User: The target is 19990_t:CDS:1, a protein from the Gigasporaceae, a family of soil fungi that live in partnership with plant roots; the sequence may be only one domain of it.
Target sequence: MISKDKTSSIEEPEFALGYKLFIKLSDGTSLPTKWFKESVIIINKFLSSIYNKVISLTKNTDVLPNDYYVTFKIQKEAGASTQLVDAQDFIKFKAEYSKLTARKSDIEIYVTIIQSFVS
Starting binder, a nanobody: QVQLQESGGGLVQPGGSLRLSCAASGRLPSDYVTSWFRQAPGKEREFVATAVWSDGFVFYADSVQGRFTVSRDNAKNTVYLQMNSLKPEDTAVYYCAIRDTSNRRSRFGYWGQGTQVTVSS

Backbone model:
């Protein structure tokens, strides 16, 4: 069985990724957008980073990754955002990142929360 | 209904390791997630890790990424938190919790009593 620890211990070049984060709450309202920059190697580390930001920005530790979905979009491109859920999606995401290394276009990361949190 | 019991906490030097266990007894929900939380004195409870068993992903807090690993032994109904490269900042009471995702509950409904981890510098 391949351990996730072995995946995280494999040395690959890190990406310095700048992006704008959009969080849409389950009632359809949006939090103020926020810009981030971080080093990214693998999908589950990136998705964990996103989860940390969702908890922090919503101030709700009961949010699960199952309660939202993540998509991305290159700034100024037309059309719907693209799903970012698994390693195959991350391969496509990294390909788009490679096109961006020499240009000033931002990546937009969208978190759409689909579970209502009524306490 | 399910009851959870953490164990494996203790006193450890910086750089050391501990493995926490979260043993479940009773009837587990058909779909659920397991999370680890921790709380240091005078601080808010903070997320440590969330295992989504249906998807196979484990999500970690930034502060523990790369150092902590969650696993499960289904035969023993036990979830583990392997904690390596421990730092004084990891000192806290650690809790495991289960949220039933089969009936769309929005909160963690089952909690352990906690186990103390102390990392002395």
């Amino acid at each position: 069985m391949i351990s996730k620890d072995k995946t995280s211990s494999i040395e690959e070049p890190e990406f310095a990724l700048g992006y704008k984060l959009f969080i849409k709450l389950s009632d359809g309202t949006s939090l103020p957008t926020k810009w981030f920059k971080e080093s990214v190697i693998i999908i589950n580390k990136f998705l964990s980073s996103i989860y940390n930001k969702v908890i922090s920005l919503t101030k709700n530790t009961d949010v699960l990754p199952n309660d939202y979905y993540v998509t991305f979009k290159i700034q100024k491109e037309a059309g719907a955002s693209t799903q970012l859920v698994d390693a195959q999606d991350f391969i496509k995401f990294k390909a788009e990142y490679s096109k961006l290394t020499a240009r000033k276009s931002d990546i937009e990361i969208y978190v759409t929360i689909i579970q209502s949190f009524v306490s | 209904q399910v009851q959870l019991q953490e164990s494996g906490g203790g006193l450890v030097q910086p750089g050391g390791s501990l493995r926490l266990s979260c043993a479940a007894s009773g009837r587990l929900p058909s779909d659920y997630v397991t999370s680890w939380f921790r709380q240091a004195p005078g601080k808010e409870r903070e997320f440590v890790a969330t295992a989504v068993w249906s998807d196979g992903f484990v999500f970690y807090a930034d502060s523990v990424q790369g150092r902590f690993t969650v696993s499960r032994d289904n035969a023993k109904n036990t979830v583990y938190l392997q904690m390596n490269s421990l730092k004084p900042e990891d000192t806290a009471v650690y809790y495991c919790a289960i949220r039933d995702t089969s009936n769309r509950r929005s909160r963690f409904g089952y909690w352990g009593q906690g186990t103390q981890v102390t990392v002395s510098s």
Where on the target does this binder sit, and how firm is what you can tell me?

Expert: It sits on a helical stretch running from the target's Asn44 to Ile55, plus nearby loops around Asp62 to Asp67 and Gln115 to Val118. Binder Phe59 packs against the target's Leu47, Tyr51 and Pro65, while binder Arg99 forms a salt bridge with the target's Asp67. Everything here, structures and outcomes alike, is computed by a prediction model, and no experiment has tested it. Residues are counted straight along each chain, not by an antibody scheme.

User: The first step combines p.Ser35Asp in CDR1, p.Ser54Gly in CDR2 and p.Arg107Gly in CDR3. The old residues only graze the target, at Leu64, Asn66 and Asp62 respectively. Does this trio turn the parent into a better or a worse binder?

Expert: A much worse one, by prediction, so the parent stays. The model finds no reliable placement for the variant, so its new contacts can't be read. One possible reason is that Asp35 brings a negative charge close to the target's greasy Leu64.

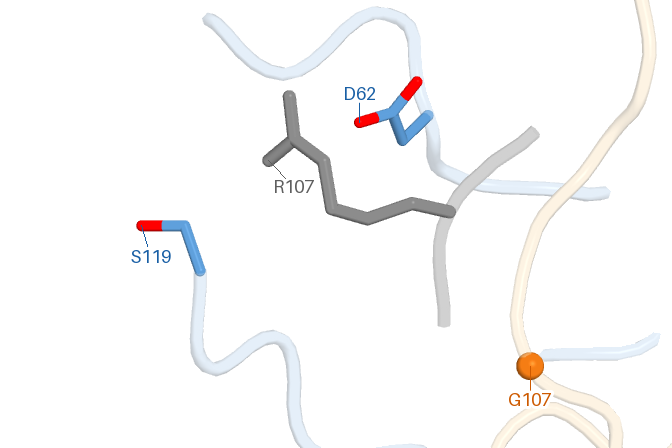
Close-up of p.Arg107Gly laid onto the parent's pose, with the old side chain gray, the new residue orange and the target's Asp62 and Ser119 blue. Dashes in these pictures mark polar contacts in a single prediction; only those that persist from model to model count as bonds in the text.

User: Next come p.Phe57Tyr in CDR2, and p.Arg99His and p.Arg107Asn in CDR3. Phe57 brushes the target's Leu47 and Val85. Arg99 does more: its side chain hydrogen-bonds to the backbone of Asp62, packs on Leu64 and pairs with Asp67. Arg107 lightly touches Asp62. Do these mutations bring stronger binding than the parent's?

Expert: No, predicted binding weakens greatly, and the parent is kept. Again the model can't settle on a pose. Histidine is smaller than arginine and mostly uncharged, so it may be a poor partner for the target's Asp67, though the three mutations can't be separated.

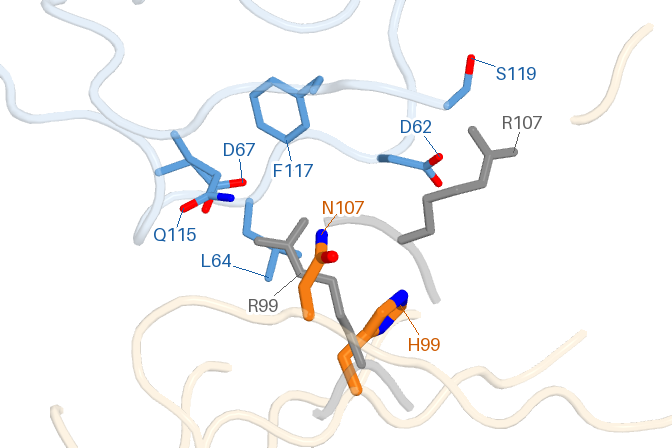
Close-up of p.Arg99His and p.Arg107Asn laid onto the parent's pose, near the target's Asp62, Leu64, Asp67 and Phe117.

User: Now p.Asp55Arg and p.Gly56Asn in CDR2, with p.Ser106Asp in CDR3. Asp55 and Gly56 have no steady contact, while Ser106 packs on the target's Phe117. Were the binder to carry these, how would it fare against the parent?

Expert: Better, according to the prediction, so this variant becomes the parent. The contacts don't explain why. Arg55 only skims the target's Pro65 and Asn66, Asn56 still touches nothing steadily, and Asp106 trades Phe117 for a light touch on Val118. Binder Thr50 even loses its hydrogen bond to the target's Tyr51. The gain belongs to the set, not to any one mutation.

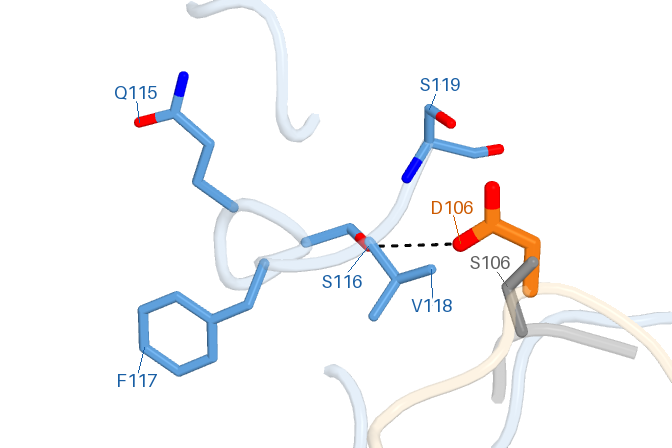
Close-up of p.Ser106Asp beside the target's Gln115, Ser116, Phe117 and Val118.

User: My supervisor wants this checked: with p.Arg55Ile and p.Phe59Leu in CDR2 and p.Arg99Asp in CDR3, is it a better binder than the parent? Arg55 grazes the target's Pro65 and Asn66, Phe59 packs on Leu47, Tyr51 and Pro65, and Arg99 keeps its contacts with Asp62, Leu64 and Asp67.

Expert: No, it's predicted to be a far poorer binder, and the parent holds. No trustworthy pose emerges. Asp99 would put a negative charge near the target's acidic Asp62 and Asp67, where like charges should repel; that probably contributes, but the other two mutations may as well.

User: Take p.Phe57Gln in CDR2 with p.Asp106Leu and p.Arg107Met in CDR3. In the current parent, Phe57 packs on the target's Asn44 and Leu47, Asp106 lightly touches Val118, and Arg107 packs on Asp62. Would this variant beat the parent?

Expert: Probably not; the two are predicted to be about even, so the parent is kept. The side chain of Gln57 hydrogen-bonds to the backbone of the target's Val85, Leu106 packs on Ser116 and Phe117, and Met107 still packs on Asp62. New contacts may simply offset the lost packing of Phe57.

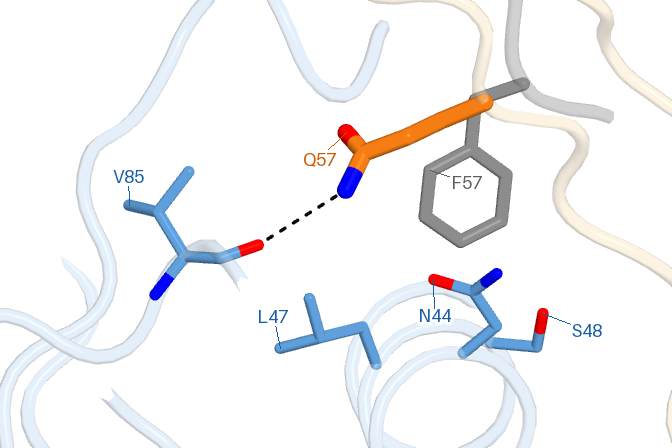
Close-up of p.Phe57Gln near the target's Asn44, Leu47, Ser48 and Val85.

User: This step has p.Ser54Arg in CDR2, and p.Arg99Lys and p.Arg107Lys in CDR3. Ser54 grazes the target's Asn66, Arg99 holds Asp62, Leu64 and Asp67, and Arg107 packs on Asp62. A better binder or a worse one?

Expert: A worse one, the model predicts, and the parent stays. Arg54 finds no steady contact. Lys99 keeps the packing on the target's Leu64 and the salt bridge with Asp67 but loses the hydrogen bond to the backbone of Asp62, which Lys107 now only skims. Binder Thr50 regains its hydrogen bond to Tyr51, evidently not enough to compensate. Lysine keeps arginine's charge but offers fewer hydrogen-bonding groups, which may be part of the cost.

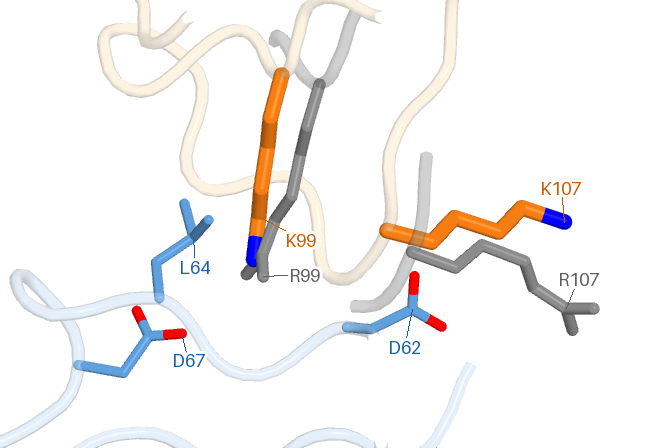
Close-up of p.Arg99Lys and p.Arg107Lys near the target's Asp62, Leu64 and Asp67.

User: Three CDR2 mutations now: p.Thr50Phe, p.Ser54Leu and p.Arg55Ile. All three old residues touch the target only lightly: Thr50 at Tyr51, Leu64 and Pro65, Ser54 at Asn66, Arg55 at Pro65 and Asn66. Does binding get stronger than the parent's?

Expert: No, it's predicted to weaken greatly, so the parent is retained. The model has no confidence in where this variant sits. Phe50 is much bulkier than threonine and may crowd the site, though the other two mutations could matter too.

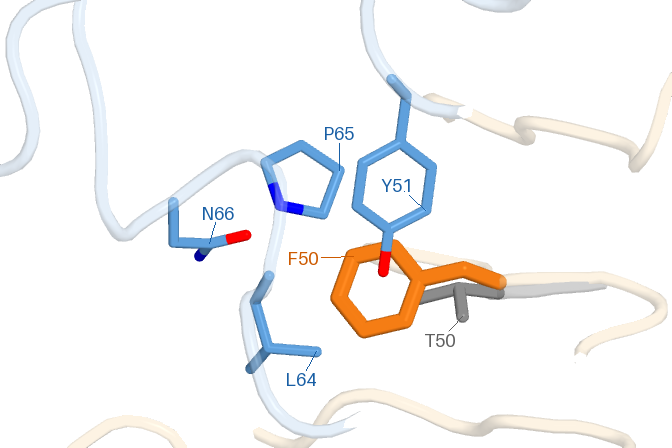
Close-up of p.Thr50Phe laid onto the parent's pose, near the target's Tyr51, Leu64, Pro65 and Asn66.

User: Suppose the binder carries p.Thr50Ser and p.Phe57Ile in CDR2, plus p.Thr101Phe and p.Asn103Met in CDR3. Thr50 lightly touches the target's Tyr51, Leu64 and Pro65, Phe57 packs on Asn44 and Leu47, Thr101 grazes Leu64, and Asn103 has no steady contact. How would it fare?

Expert: Likely much worse than the parent, which is carried on. With no dependable pose, the contacts can't say which of the four mutations does the damage. Thr101Phe is the largest change in size, so crowding near the target's Leu64 is one possibility.

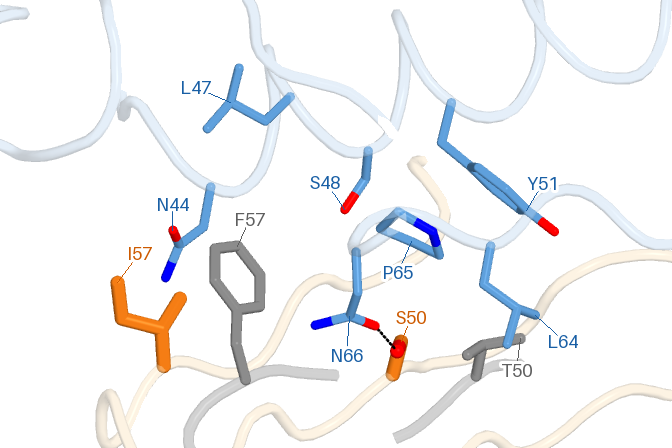
Close-up of p.Thr50Ser and p.Phe57Ile near the target's Asn44, Leu47, Tyr51 and Pro65.

User: Another one to verify: p.Val52Ile in CDR2 with p.Arg104Ser, p.Asp106Phe and p.Arg107Lys in CDR3. Val52 packs on the target's Pro65, Arg104 skims Ile114 through Phe117, Asp106 touches Val118, and Arg107 packs on Asp62. Is it the better binder?

Expert: No, the prediction makes it far poorer, and the parent remains. Here the contacts are readable. Ile52 packs on the target's Pro65 and also Asn66, Thr50 gains a hydrogen bond to Tyr51, and Phe59 packs on Ser48. In CDR3, though, Ser104 loses steady contact, Phe106 only brushes Phe117, and Lys107 barely reaches Asp62. The smaller Ser104 giving up its reach may outweigh the CDR2 gains.

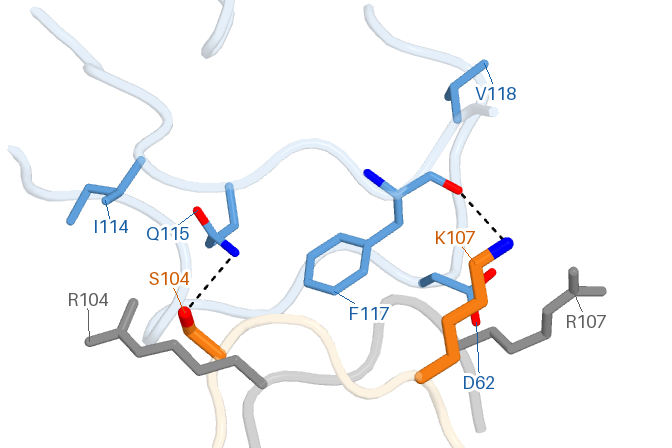
Close-up of p.Arg104Ser and p.Arg107Lys near the target's Asp62, Gln115, Phe117 and Val118.

User: Assume p.Val33Phe in CDR1, p.Thr50Arg and p.Phe57His in CDR2, and p.Asn103Asp in CDR3. Val33 packs on the target's Leu64, Thr50 grazes Tyr51, Leu64 and Pro65, Phe57 packs on Asn44 and Leu47, and Asn103 touches nothing steadily. Would this variant outdo the parent?

Expert: Probably not; it's expected to fall far short, leaving the parent in place. The pose is unreliable once more. Arg50 would set a large charged group beside the target's nonpolar Leu64 and Pro65, a plausible but unproven problem among four mutations.

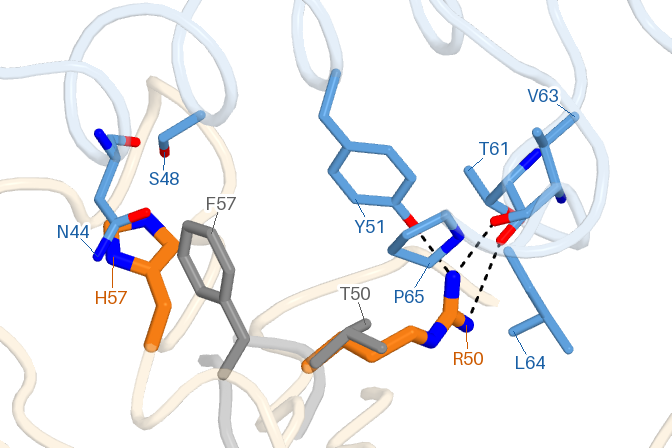
Close-up of p.Thr50Arg and p.Phe57His near the target's Asn44, Tyr51, Leu64 and Pro65.

User: What about p.Thr50Ala and p.Phe57Tyr in CDR2 with p.Asp106Pro and p.Arg107Asn in CDR3? The old contacts are light ones from Thr50 to the target's Tyr51, Leu64 and Pro65 and from Asp106 to Val118, and packing from Phe57 on Asn44 and Leu47 and from Arg107 on Asp62. Better or worse?

Expert: Neither; it's predicted to be comparable, and the parent is kept. Ala50 still grazes Tyr51 and Leu64. The side chain of Tyr57 hydrogen-bonds to the backbone of the target's Asn44 and packs there, Pro106 packs on Phe117, and Phe59 adds Ser48. Asn107 touches Asp62 only lightly. Tyrosine keeps the aromatic ring and adds a polar group, so gains and losses may roughly cancel.

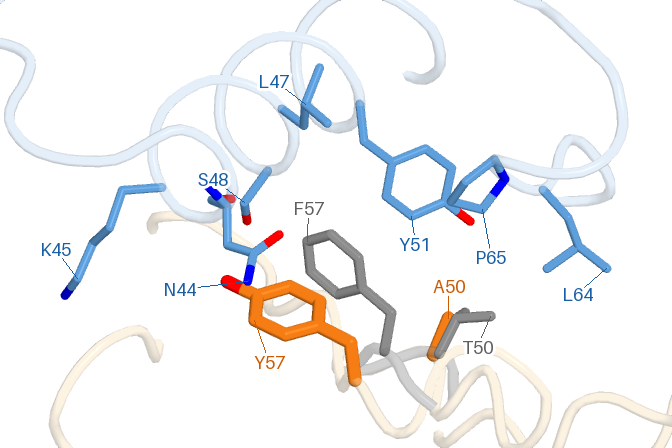
Close-up of p.Thr50Ala and p.Phe57Tyr near the target's Asn44, Leu47, Tyr51 and Leu64.

User: Next, p.Arg55Glu, p.Phe57Arg and p.Phe59Tyr in CDR2, and p.Phe108Arg in CDR3. Arg55 grazes the target's Pro65 and Asn66, Phe57 packs on Asn44 and Leu47, Phe59 packs on Leu47, Tyr51 and Pro65, and Phe108 packs on Leu64. Is binding stronger than the parent's?

Expert: Yes, stronger binding is predicted, and this variant becomes the parent. Arg57 hydrogen-bonds to the target's Asn44 and to the backbone of Val85 while packing on Leu47. Tyr59 keeps all of Phe59's packing, and Glu55 grazes the same residues as before. Arg108 loses steady contact, but binder Arg107 now packs on Leu64 and takes over the salt bridge with Asp67 from Arg99. Arginine's ability to hydrogen-bond may help at position 57, though the four mutations arrive together.

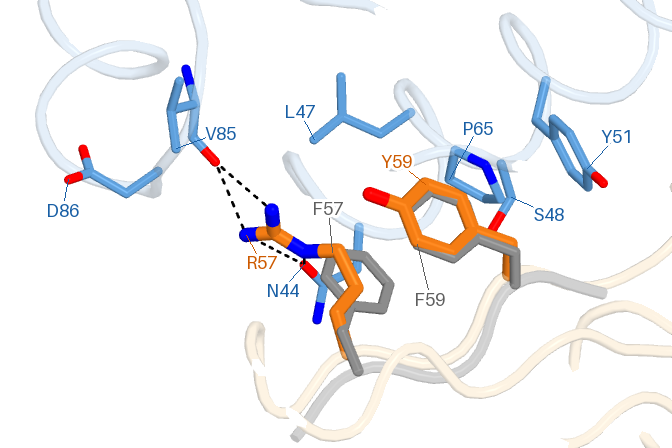
Close-up of p.Phe57Arg and p.Phe59Tyr near the target's Asn44, Leu47, Tyr51 and Val85.

User: Say the binder carries p.Val58Ser and p.Tyr59Leu in CDR2, with p.Arg105Tyr and p.Arg107Lys in CDR3. Val58 grazes the target's Ser48, Tyr59 packs on Leu47, Tyr51 and Pro65, and Arg105 skims Phe117 and Val118. Arg107 hydrogen-bonds to the backbone of Asp62, packs on Leu64 and Phe117, and pairs with Asp67. How does it compare?

Expert: Likely far worse than the parent, which stays. The model can't place it convincingly. Leucine has no aromatic ring to set against the target's Tyr51 and Pro65, a possible factor here as it was for p.Phe59Leu.

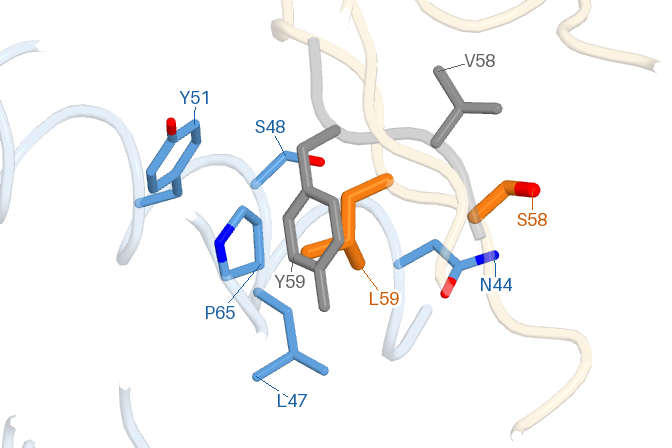
Close-up of p.Val58Ser and p.Tyr59Leu near the target's Leu47, Ser48, Tyr51 and Pro65.

User: My supervisor also asks about p.Thr50Trp and p.Tyr59Thr in CDR2 with p.Arg105Leu in CDR3. Thr50 now packs on the target's Pro65, Tyr59 on Leu47, Tyr51 and Pro65, and Arg105 grazes Phe117 and Val118. Is this version better than the parent?

Expert: No, it's a much poorer binder by prediction, and the parent is unchanged. No clear pose results. Thr59 is small and lacks the ring, while Trp50 is very bulky; either could hurt, and the step doesn't separate them.

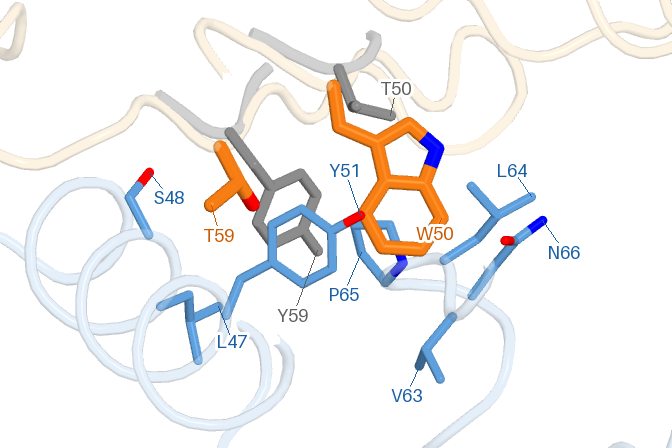
Close-up of p.Thr50Trp and p.Tyr59Thr laid onto the parent's pose, near the target's Leu47, Tyr51, Leu64 and Pro65.

User: Consider p.Arg57Trp and p.Tyr59Glu in CDR2, and p.Arg104Asp in CDR3. Arg57 bonds to the target's Asn44 and Val85 and packs on Leu47, Tyr59 packs on Leu47, Tyr51 and Pro65, and Arg104 packs on Gln115. Would it beat the parent?

Expert: Most likely not; it's predicted to fall far short, so the parent carries on. The placement is too uncertain to read contacts. Glu59 would swap an aromatic ring for a negative charge in a largely nonpolar spot, which probably suits it badly.

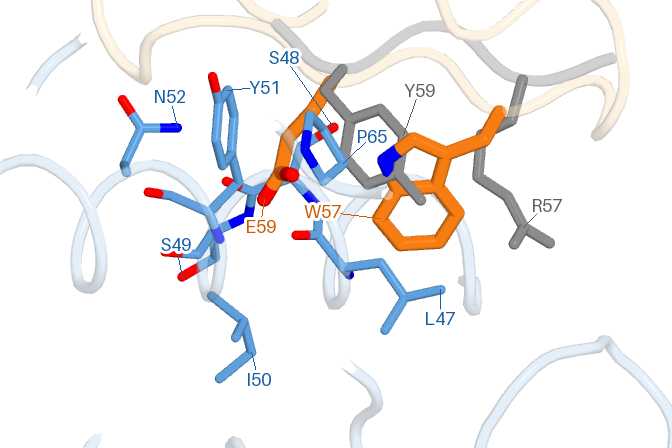
Close-up of p.Arg57Trp and p.Tyr59Glu laid onto the parent's pose, near the target's Leu47, Tyr51, Asn52 and Pro65.

User: Three CDR3 mutations together: p.Arg104Leu, p.Arg105Pro and p.Arg107Tyr. Arg104 packs on the target's Gln115, Arg105 skims Phe117 and Val118, and Arg107 holds Asp62, Leu64, Asp67 and Phe117. Do they make a better or a worse binder?

Expert: A far worse one, the model suggests, and the parent is kept. It gives no confident arrangement. Three positive charges disappear at once, and Tyr107 can't form a salt bridge with the target's Asp67, a likely though unisolated loss.

User: Now p.Glu55Arg, p.Asn56Gly and p.Arg57Leu in CDR2 with p.Thr101Ser in CDR3. Glu55 grazes the target's Pro65 and Asn66, Asn56 touches nothing steadily, Arg57 holds Asn44, Leu47 and Val85, and Thr101 grazes Leu64 and Asn66. Is there a gain in binding?

Expert: No, a large loss is predicted, so the parent stands. Arg55 does pack on the target's Asn66, but Gly56 still has no steady contact, Ser101 only skims Asn66, and Leu57 merely brushes Asn44. Leucine's side chain can't hydrogen-bond, so the loss of Arg57's bonds is a reasonable suspect.

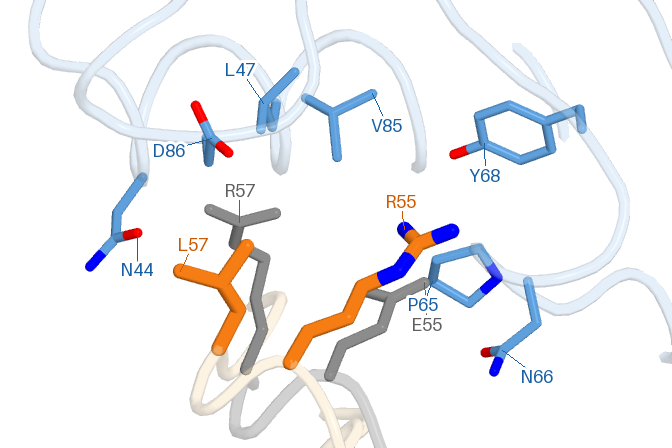
Close-up of p.Glu55Arg and p.Arg57Leu near the target's Asn44, Leu47, Asn66 and Val85.

User: Were the binder to combine p.Val33Thr in CDR1 with p.Glu55Arg, p.Arg57Leu and p.Tyr59Phe in CDR2, how would it do? Val33 packs on the target's Leu64; Glu55, Arg57 and Tyr59 have the parent contacts already described.

Expert: Likely worse than the parent, which is retained. Thr33 still packs on the target's Leu64, and Phe59 keeps Leu47, Tyr51 and Pro65. Arg55 grazes Pro65 and Val85. Thr50 gains packing and a hydrogen bond at Tyr51, and the backbone of Arg104 bonds to Gln115. Against that, Leu57 again just touches Asn44, and binder Asp62 loses its side-chain hydrogen bond to Asn52. The loss of polar contacts at 57 fits the result without proving the cause.

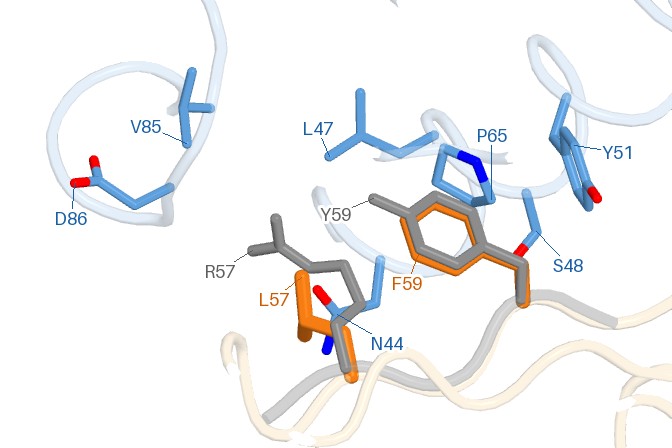
Close-up of p.Arg57Leu and p.Tyr59Phe near the target's Asn44, Leu47, Tyr51 and Val85.

User: Last to check: p.Thr50Asn, p.Arg57Lys and p.Tyr59His, all in CDR2. Thr50 packs on the target's Pro65, Arg57 bonds to Asn44 and Val85 and packs on Leu47, and Tyr59 packs on Leu47, Tyr51 and Pro65. Is this the better binder?

Expert: No, it's predicted to be far poorer, and the parent survives. There's no pose to rely on. His59 has a smaller, more polar ring than tyrosine, which may suit the target's nonpolar surface less well, but the step can't isolate it.

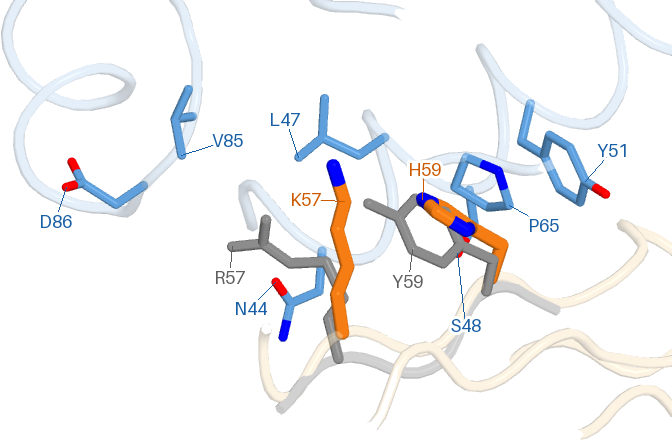
Close-up of p.Thr50Asn's companions p.Arg57Lys and p.Tyr59His laid onto the parent's pose, near the target's Asn44, Leu47, Tyr51 and Val85.

User: Which design ends up best, and what does this target want from a binder?

Expert: The best is the variant with p.Arg55Glu, p.Phe57Arg, p.Phe59Tyr and p.Phe108Arg, built on the earlier p.Asp55Arg, p.Gly56Asn and p.Ser106Asp. It's predicted to be far better than the starting binder.
Final binder: QVQLQESGGGLVQPGGSLRLSCAASGRLPSDYVTSWFRQAPGKEREFVATAVWSENRVYYADSVQGRFTVSRDNAKNTVYLQMNSLKPEDTAVYYCAIRDTSNRRDRRGYWGQGTQVTVSS

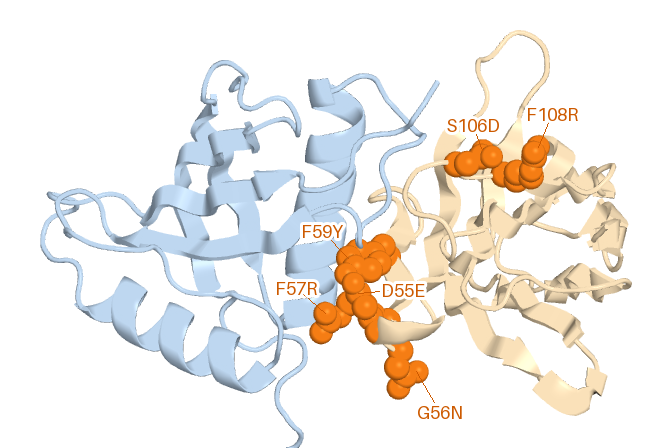
The whole final complex, with the target pale blue, the binder pale orange and the side chains that differ from the start shown as orange spheres.

The predictions favor a large aromatic residue at binder position 59, tyrosine or phenylalanine, against the target's Leu47, Tyr51 and Pro65. Sets with leucine, threonine, glutamate or histidine there all fare far worse. At 57, arginine looks best, reaching Asn44, Leu47 and Val85; glutamine and tyrosine held even in the earlier parent, while both sets with leucine lose ground.

In CDR3, keep arginine at 99 and 107, facing the target's acidic Asp62 and Asp67. Every set that changes 99 does worse, as does every set with lysine at 107, although methionine and asparagine at 107 appear in sets that broke even before Arg107 took on the salt bridge. Arg104, beside Gln115, is also best left alone. At 50, stay small: phenylalanine, tryptophan and arginine all sit in failing sets, but so do serine and asparagine, so size isn't the whole story. Avoid negative charge near Asp62 and Asp67. Since the mutations came in groups, treat these as leanings, not proven rules.